# Antibody Fv design against the exodeoxyribonuclease 7 small subunit

The binder covers a largely helical surface of the exodeoxyribonuclease 7 small subunit from Alphaproteobacteria, where aliphatic and aromatic side chains lie among charged ones, most of them acidic. All structures here are modelled, and computation, not experiment, decides whether a change strengthens binding, weakens it or leaves it alone.

Target sequence: MDTPIEELTFEAALKELEGIVSRLESGDAPLDQAIALYERGDKLRRRCDDRLTAAQARIEAIRTDSEGRAVGTQPFAAG

Starting Fv: VH: QVQLVQSGAEVKKPGASVKVSCKGSGYGFKVYYIHWVRQAPGQRLEWIGEIGLFLGETKYNQKFKGRVTLTVDISASTAYMELSSLRSEDTAVYYCARSRLFSLPSIPFDIWGQGTLVTVSS VL: DVVMTQSPLSLPVTPGEPASISCRSSQSLLRIILGNYLNWYLQKPGQSPQLLIYGASNRFSGVPDRFSGSGSGTDFTLKISRVEAEDVGVYYCMQDRQDPYTFGQGTKVEIK

Modelled complex:
Amino acid sequence: MDTPIEELTFEAALKELEGIVSRLESGDAPLDQAIALYERGDKLRRRCDDRLTAAQARIEAIRTDSEGRAVGTQPFAAG
Amino acid sequence: QVQLVQSGAEVKKPGASVKVSCKGSGYGFKVYYIHWVRQAPGQRLEWIGEIGLFLGETKYNQKFKGRVTLTVDISASTAYMELSSLRSEDTAVYYCARSRLFSLPSIPFDIWGQGTLVTVSS
Amino acid sequence: DVVMTQSPLSLPVTPGEPASISCRSSQSLLRIILGNYLNWYLQKPGQSPQLLIYGASNRFSGVPDRFSGSGSGTDFTLKISRVEAEDVGVYYCMQDRQDPYTFGQGTKVEIK
């Protein structure tokens, strides 16, 4: 009974992904279960990647606004 | 021992195809991606693409314009790269390399094959 | 594509002396939580590349502690504290932050 991927927190998704890889490495899962684990792991990885990308973009936007300029585009005029 | 062993050198004419194999041993083959990377004489390394070894899911560098096909035979623990419509500029050493499945953070290309020289000459 | 730029491209060294190689990316390689997607490889003469450093600063298993990596974002450095004869070859940085994965031009380290 796997929680729908869209309902997982980022941290829960990472923890589940680590568990999936461990189970696949052990080789104990039956073939059909191993296929399902692989597919779910791929979806979790993609979702984690998308969420990190979105979070990073938000952080960069906040830094740019607070500095009043694009990061790394002009040298400071140190007086 | 953990290793990737590639097929031997190939000499091809322009317009032909080449299929290079990469056989893994000494580890749980199915929990890795196999990547393909080439190195033309005097040029930097160039990533070609990757294949997930359990389901055969692929990603390709768009520079190869659909000329490359990656496949896997899980029962033989072997990945394949086929490059078609060969040109003289495709002359290079082609490497396979592995990365662990779903690794966060990634540890890419921790083991490399020995390389396969593909020579394209008229 | 993320452009990776190394300097110097040629680095003659005396055995026992330190060496330092710079790698700059055209885009940040840092992800929150996961760190930097910057890796270093050594290709010894006649051999395939071998992994030295992953995640900017983590030595891969079996890599001597004279190798260290540092940096973050767009600027990275590989250091060899005391170069040995077996360290000769071409060093590459590589990013796996986004597709396509890209390498630097290489830095040839050789004994002078």

Binder residues are labelled heavy or light, and numbering runs sequentially along each chain. Each mutant is made from the current lead and compared with it, beginning with the starting Fv.

## Heavy L55Y, L101F and L104V

With heavy L55Y in CDR-H2 and heavy L101F and L104V in CDR-H3, predicted binding is essentially unchanged. Two leucines become aromatic and another shortens to valine. Neither the starting Fv nor this mutant can be placed reliably on the target, so there are no contacts to compare. The starting Fv stays the current lead.

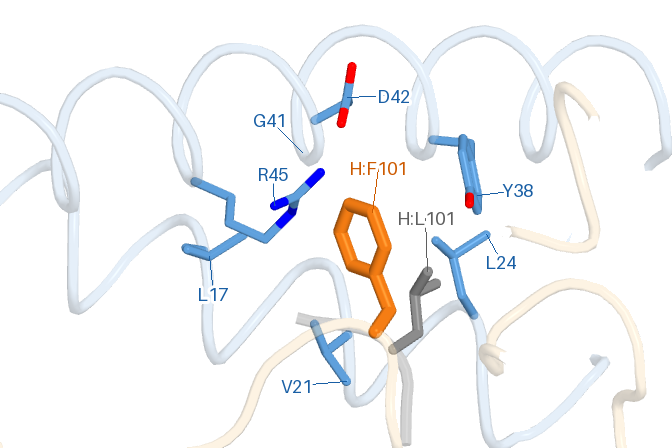
Heavy L101F, with the old side chain in gray, the new one in orange and target residues, including Val21, Leu24 and Tyr38, in blue. Each close-up shows one of several predicted models, with close polar atoms joined by dashes; the discussion ignores those that don't recur across predictions.

## Heavy V31Y, L101M and L104V

Heavy V31Y, L101M and L104V together are predicted to impair binding. CDR-H1 gains a bulky ring, while both CDR-H3 positions stay nonpolar. The binding mode remains uncertain, the loss cannot be traced to any one change, and the mutant is dropped.

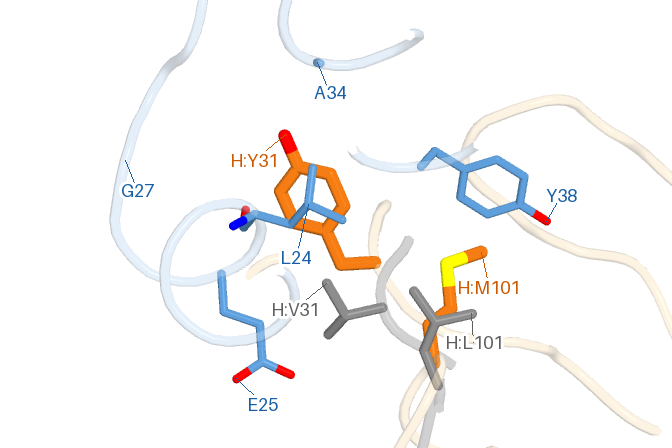
Heavy V31Y and L101M beside target Leu24, Glu25, Ala34 and Tyr38.

## Heavy L101K and F102Q with light I32E

The combination of heavy L101K, heavy F102Q and light I32E is predicted to be harmless. It replaces hydrophobic side chains in CDR-H3 and CDR-L1 with charged or polar ones and is not kept. Since neither design docks convincingly, the result says little about what a formed interface would tolerate.

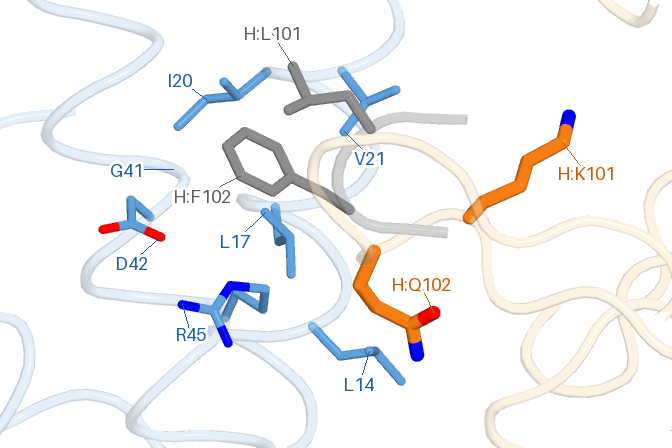
Heavy F102Q and L101K with target Leu17, Val21, Asp42 and Arg45.

## Heavy R100F

Heavy R100F is predicted to diminish binding. This CDR-H3 change trades a positive charge for a phenyl ring. The charge may suit an acidic surface, but no dependable contacts are available to check that idea. The current lead keeps its arginine.

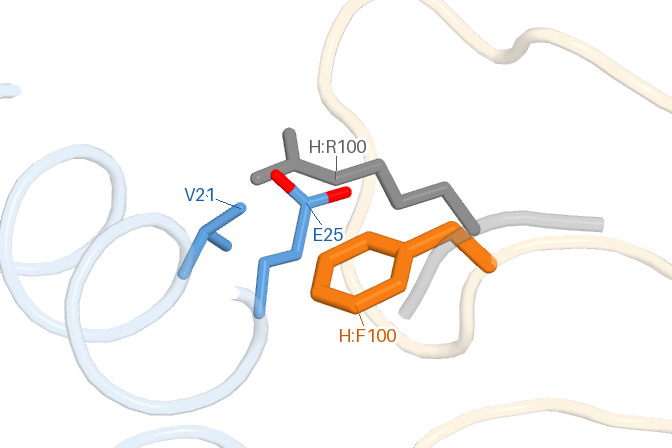
Heavy R100F near target Val21 and Glu25.

## Heavy K30T, R100I and F102S

When heavy K30T, R100I and F102S are combined, predicted binding is reduced. CDR-H1 and CDR-H3 each lose a positive charge, and CDR-H3 also loses a ring. The modelled complex is too uncertain to show which loss matters, and none of the changes is retained.

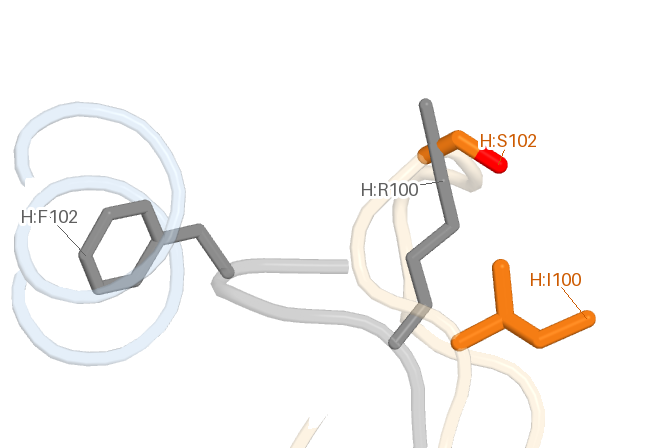
Heavy F102S and R100I, with the old binder laid onto the new pose and no target residue close enough to draw.

## Heavy F54V and F102H with light R31Q

Heavy F54V, heavy F102H and light R31Q are predicted to be harmful as a set. Phenylalanines in CDR-H2 and CDR-H3 become smaller or more polar, and CDR-L1 gives up a charge. With the Fv's placement unresolved, contacts offer no explanation. The mutant is set aside.

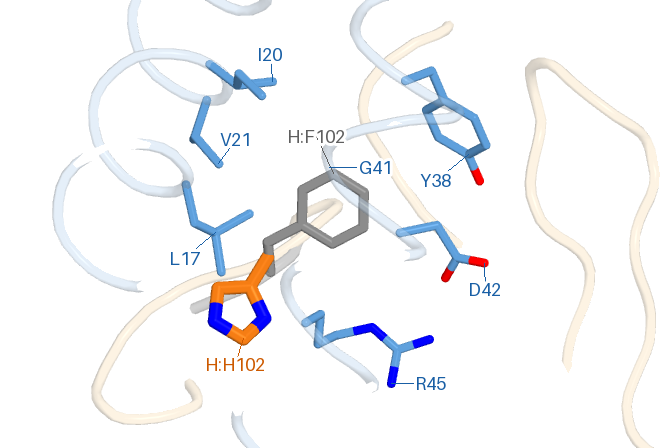
Heavy F102H among target Leu17, Val21, Tyr38 and Arg45.

## Light R31Y

On its own, light R31Y is predicted to impair binding. Tyrosine can still form hydrogen bonds from CDR-L1 but cannot replace arginine in a salt bridge. That is only a possible cause, because neither model settles on a trustworthy pose. The starting Fv remains the current lead.

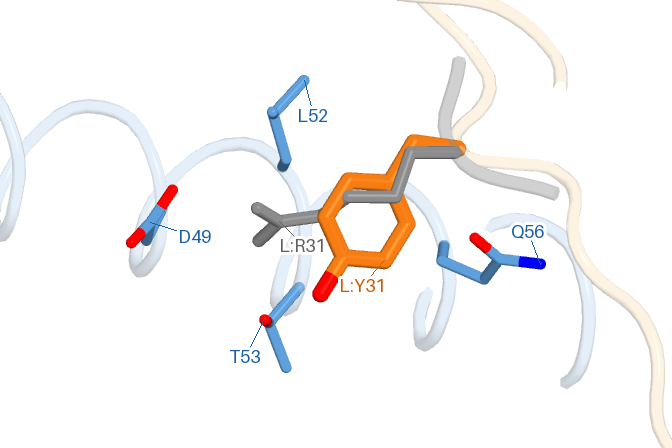
Light R31Y with target Asp49, Leu52, Thr53 and Gln56.

## Heavy G28R, K30F and L101P

Heavy G28R, K30F and L101P are predicted to improve binding, and the Fv now takes a well-defined position on the target. In CDR-H1, heavy Arg28 forms a hydrogen bond to the backbone of target Leu24 and rests against Gly27, while heavy Phe30 makes no consistent contact. In CDR-H3, heavy Pro101 only grazes target Val21.

Arginine offers reach that glycine lacks, and removing a glycine and adding a proline may both stiffen the loops. The changes arrive together, so none can take the credit alone. This mutant becomes the current lead.

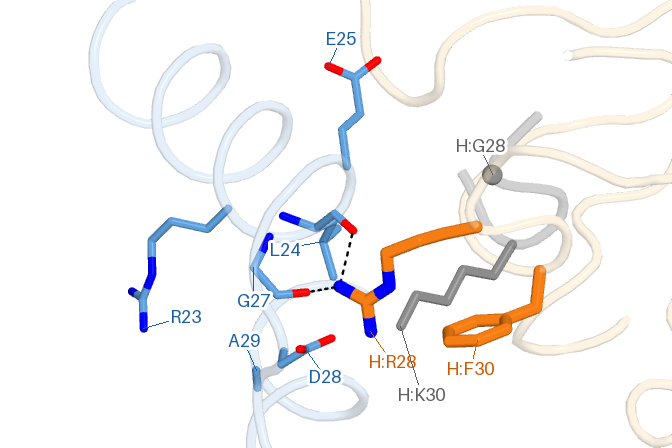
Heavy G28R and K30F alongside target Leu24, Glu25, Gly27 and Ala29.

## Heavy G52W

Predicted binding is sharply reduced by heavy G52W. Heavy Gly52 in CDR-H2 just brushes target Tyr38, and with tryptophan there the Fv loses its defined pose. There is probably no room for so large a ring, or the loop may need glycine's backbone freedom. Glycine stays.

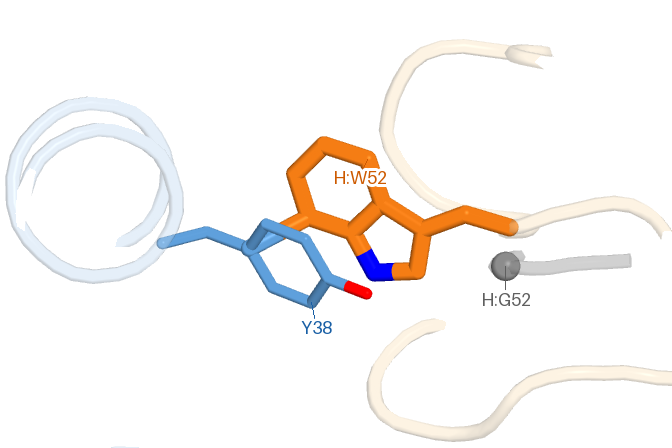
Heavy G52W next to target Tyr38.

## Heavy R100D

Heavy R100D is predicted to be very harmful. In the current lead, heavy Arg100 forms salt bridges with target Glu18 and Glu25 and lies against Val21. The mutant can no longer be positioned with confidence and is discarded. A short, negative aspartate would forfeit those bridges and probably be repelled by the same glutamates.

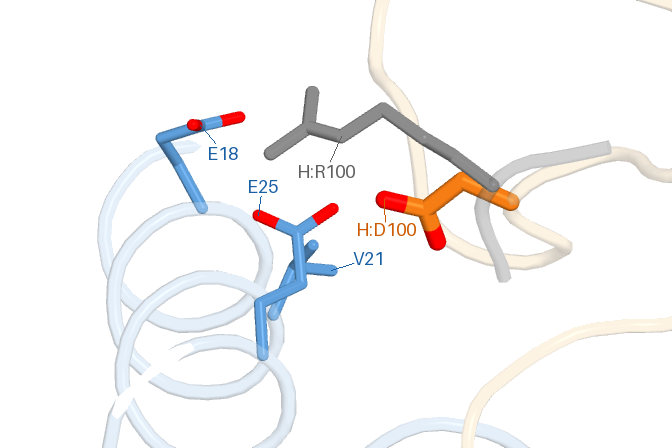
Heavy R100D, laid onto the earlier design's pose, with target Glu18, Val21 and Glu25.

## Heavy L55Y

Heavy L55Y alone is predicted to boost binding greatly. Leucine at this CDR-H2 position touches target Tyr38, and tyrosine keeps that contact while extending to Asp42. A ring with a polar tip plausibly suits a spot where aromatic and acidic residues meet.

The surrounding interface shifts too. Heavy Arg28 gains contact with target Ala34, heavy Phe30 with target Leu31, and heavy Val31 with target Tyr38. Hydrogen bonds from heavy Tyr32 to target Glu25 and from heavy Glu57 to target Tyr38 disappear, as does the contact of heavy Phe54 with target Ala34.

The mutant becomes the current lead. The same change brought no gain alongside heavy L101F and L104V in the starting Fv, which suggests that its value depends on the other loops.

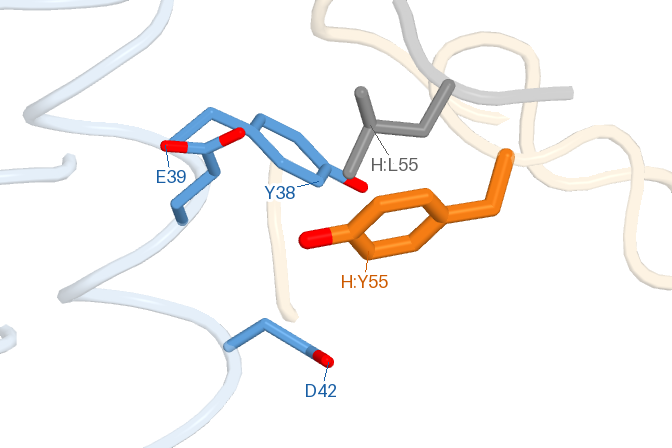
Heavy L55Y with target Tyr38, Glu39 and Asp42.

## Heavy F54E

With heavy F54E, predicted binding is greatly reduced. Heavy Phe54 in CDR-H2 lies across target Ile35, Tyr38 and Glu39. Glutamate keeps only the packing against Tyr38 and brings its negative charge close to Glu39, so lost hydrophobic contact and repulsion probably both contribute. New contacts from heavy Phe30 and Phe102 do not make up the difference, and the change is rejected.

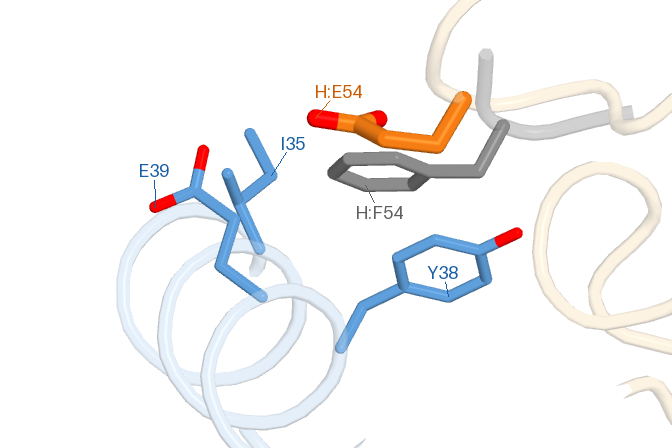
Heavy F54E beside target Ile35, Tyr38 and Glu39.

## Heavy P101I

Heavy P101I is predicted to diminish binding. Proline sits against target Leu24 and Glu25, whereas isoleucine meets Tyr38 instead. The mutant falls behind even though light Arg31 gains a hydrogen bond to target Thr53. Proline, which may hold CDR-H3 in a shape that fits this helix, is retained.

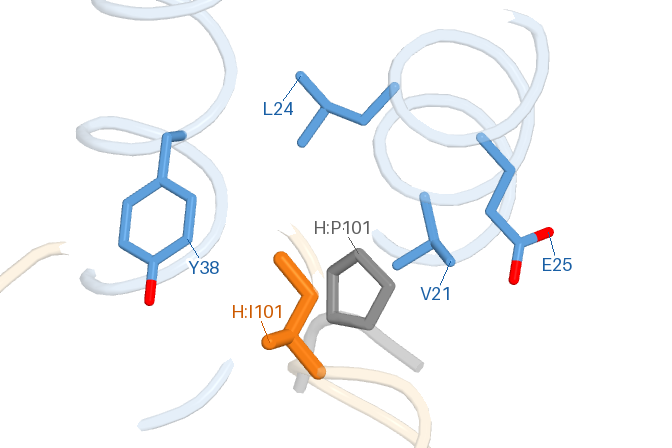
Heavy P101I with target Val21, Leu24, Glu25 and Tyr38.

## Heavy F30S and Y33T with light I33L

Heavy F30S, heavy Y33T and light I33L are predicted to impair binding severely. Heavy Phe30 touches target Leu31 and heavy Tyr33 skims target Tyr38, but their small polar replacements make no lasting contact. Light Leu33 meets target Phe10 and Leu52, just as isoleucine does. The loss of the CDR-H1 rings is therefore the likelier cause, although no change is isolated. The current lead stands.

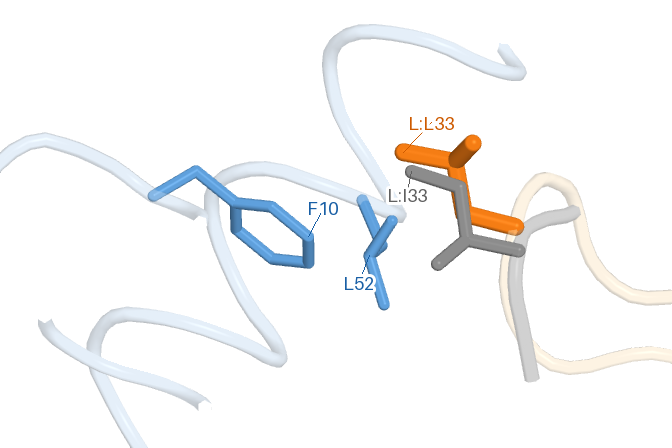
Light I33L near target Phe10 and Leu52.

## Heavy R100Y

Heavy R100Y is predicted to be harmful. Tyrosine gives up arginine's salt bridge with target Glu25, forms a hydrogen bond to the backbone of Val21 and lies along Val21, Leu24 and Glu25. Nearby contacts reshuffle: heavy Phe30 reaches target Ile35, for example, while heavy Val31 and Pro101 lose target Leu24. The added packing apparently cannot replace the charge, consistent with the losses for the phenylalanine, isoleucine and aspartate mutants here. Arginine stays.

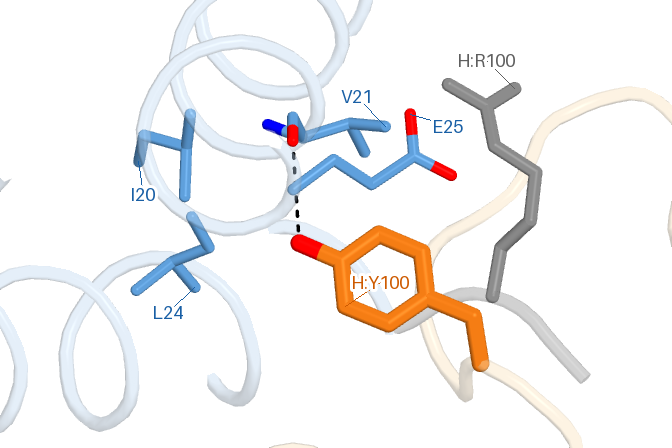
Heavy R100Y among target Ile20, Val21, Leu24 and Glu25.

## Heavy P101I and F102W with light I32K

Combining heavy P101I, heavy F102W and light I32K leaves predicted binding much reduced, with no reliable placement of the Fv. In the current lead, heavy Pro101 contacts target Leu24 and Glu25, and heavy Phe102 nestles among target Leu17, Val21, Tyr38, Gly41, Asp42 and Arg45. Light Ile32 touches target Leu52 and Ile59.

Tryptophan may overfill its site, lysine would bring a charge to a nonpolar patch, and heavy P101I is already unfavorable alone. Their shares cannot be separated, and the mutant is dropped.

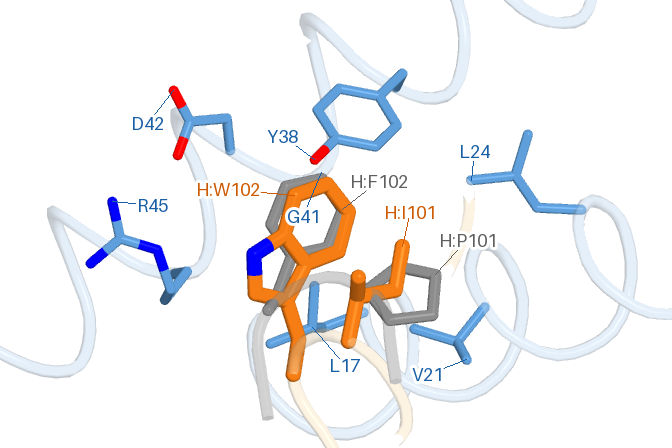
Heavy F102W and P101I with target Leu17, Val21, Leu24, Tyr38 and Arg45.

## Heavy F102L

Heavy F102L is predicted to be helpful. Leucine keeps the contacts with target Tyr38, Gly41, Asp42 and Arg45 but lets go of Leu17 and Val21. Elsewhere, heavy Leu104 trades target Leu14 for Arg45, heavy Phe30 reaches target Ile35, and light Arg31 gains a hydrogen bond to target Thr53, while heavy Tyr32 leaves target Glu25. The smaller hydrophobic side chain may let the surrounding loops seat better. This mutant becomes the current lead.

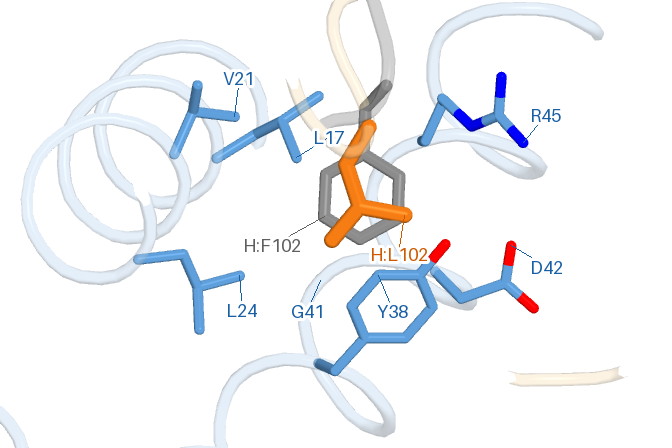
Heavy F102L with target Leu17, Val21, Tyr38, Gly41, Asp42 and Arg45.

## Light L30F

With light L30F, predicted binding is about the same. Leucine at this CDR-L1 position hardly reaches target Gln56. The phenylalanine residue forms a hydrogen bond to Gln56 through its own backbone and rests on target Pro75 and Phe76. The contacts do not explain the lack of a gain, and the change is not carried forward.

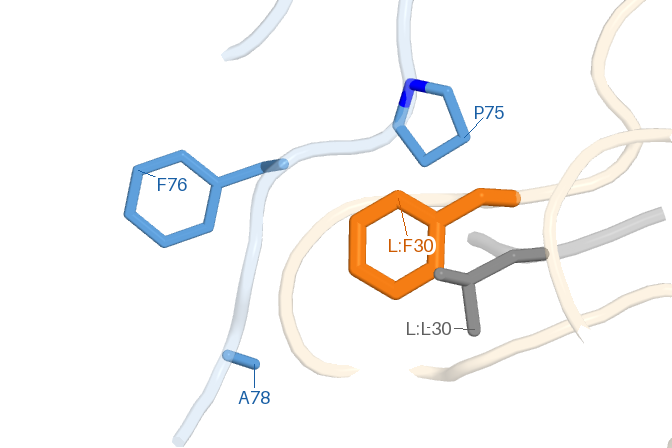
Light L30F beside target Pro75, Phe76 and Ala78.

## The resulting Fv

The best design overall carries heavy G28R, K30F, L55Y, L101P and F102L, with the light chain unaltered. It is predicted to bind far better than the starting Fv, through a confidently modelled interface.

Final Fv: VH: QVQLVQSGAEVKKPGASVKVSCKGSGYRFFVYYIHWVRQAPGQRLEWIGEIGLFYGETKYNQKFKGRVTLTVDISASTAYMELSSLRSEDTAVYYCARSRPLSLPSIPFDIWGQGTLVTVSS VL: DVVMTQSPLSLPVTPGEPASISCRSSQSLLRIILGNYLNWYLQKPGQSPQLLIYGASNRFSGVPDRFSGSGSGTDFTLKISRVEAEDVGVYYCMQDRQDPYTFGQGTKVEIK

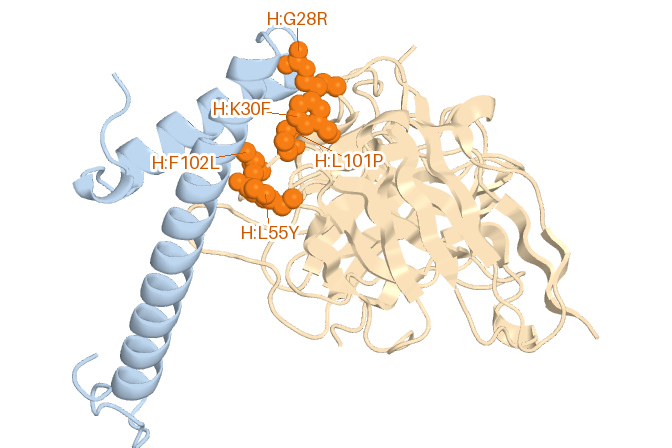
The whole final complex, with the target in pale blue, the binder in pale orange and the side chains that differ from the start as orange spheres.

## What this target wants from a binder

The predictions favor hydrophobic and aromatic cover around target Tyr38. Heavy Phe54 and Tyr55 supply rings there, and heavy Val31 and Leu102 supply aliphatic side chains, with leucine preferred over phenylalanine at heavy 102. Heavy Phe30 extends this cover to target Leu31 and Ile35, and heavy Leu104 to target Leu17, Arg45, Cys48 and Asp49. At heavy 101, proline against target Leu24 and Glu25 fares better than isoleucine.

They also favor arginine opposite the target's acids: heavy Arg100 pairs with target Glu25, and light Arg31 with target Asp49. Heavy Arg28 adds a hydrogen bond to the backbone of target Ala29. The aliphatic light Ile32, Ile33 and Leu34 gather around target Leu52, although none is tested alone.

The changes expected to hurt are a negative charge at heavy 54 or 100, an aromatic ring in place of heavy Arg100 or light Arg31, and tryptophan in place of heavy Gly52. On the weaker evidence of combined changes, the predictions also disfavor stripping the rings from heavy 30 and 33, or introducing tryptophan at heavy 102 and lysine at light 32.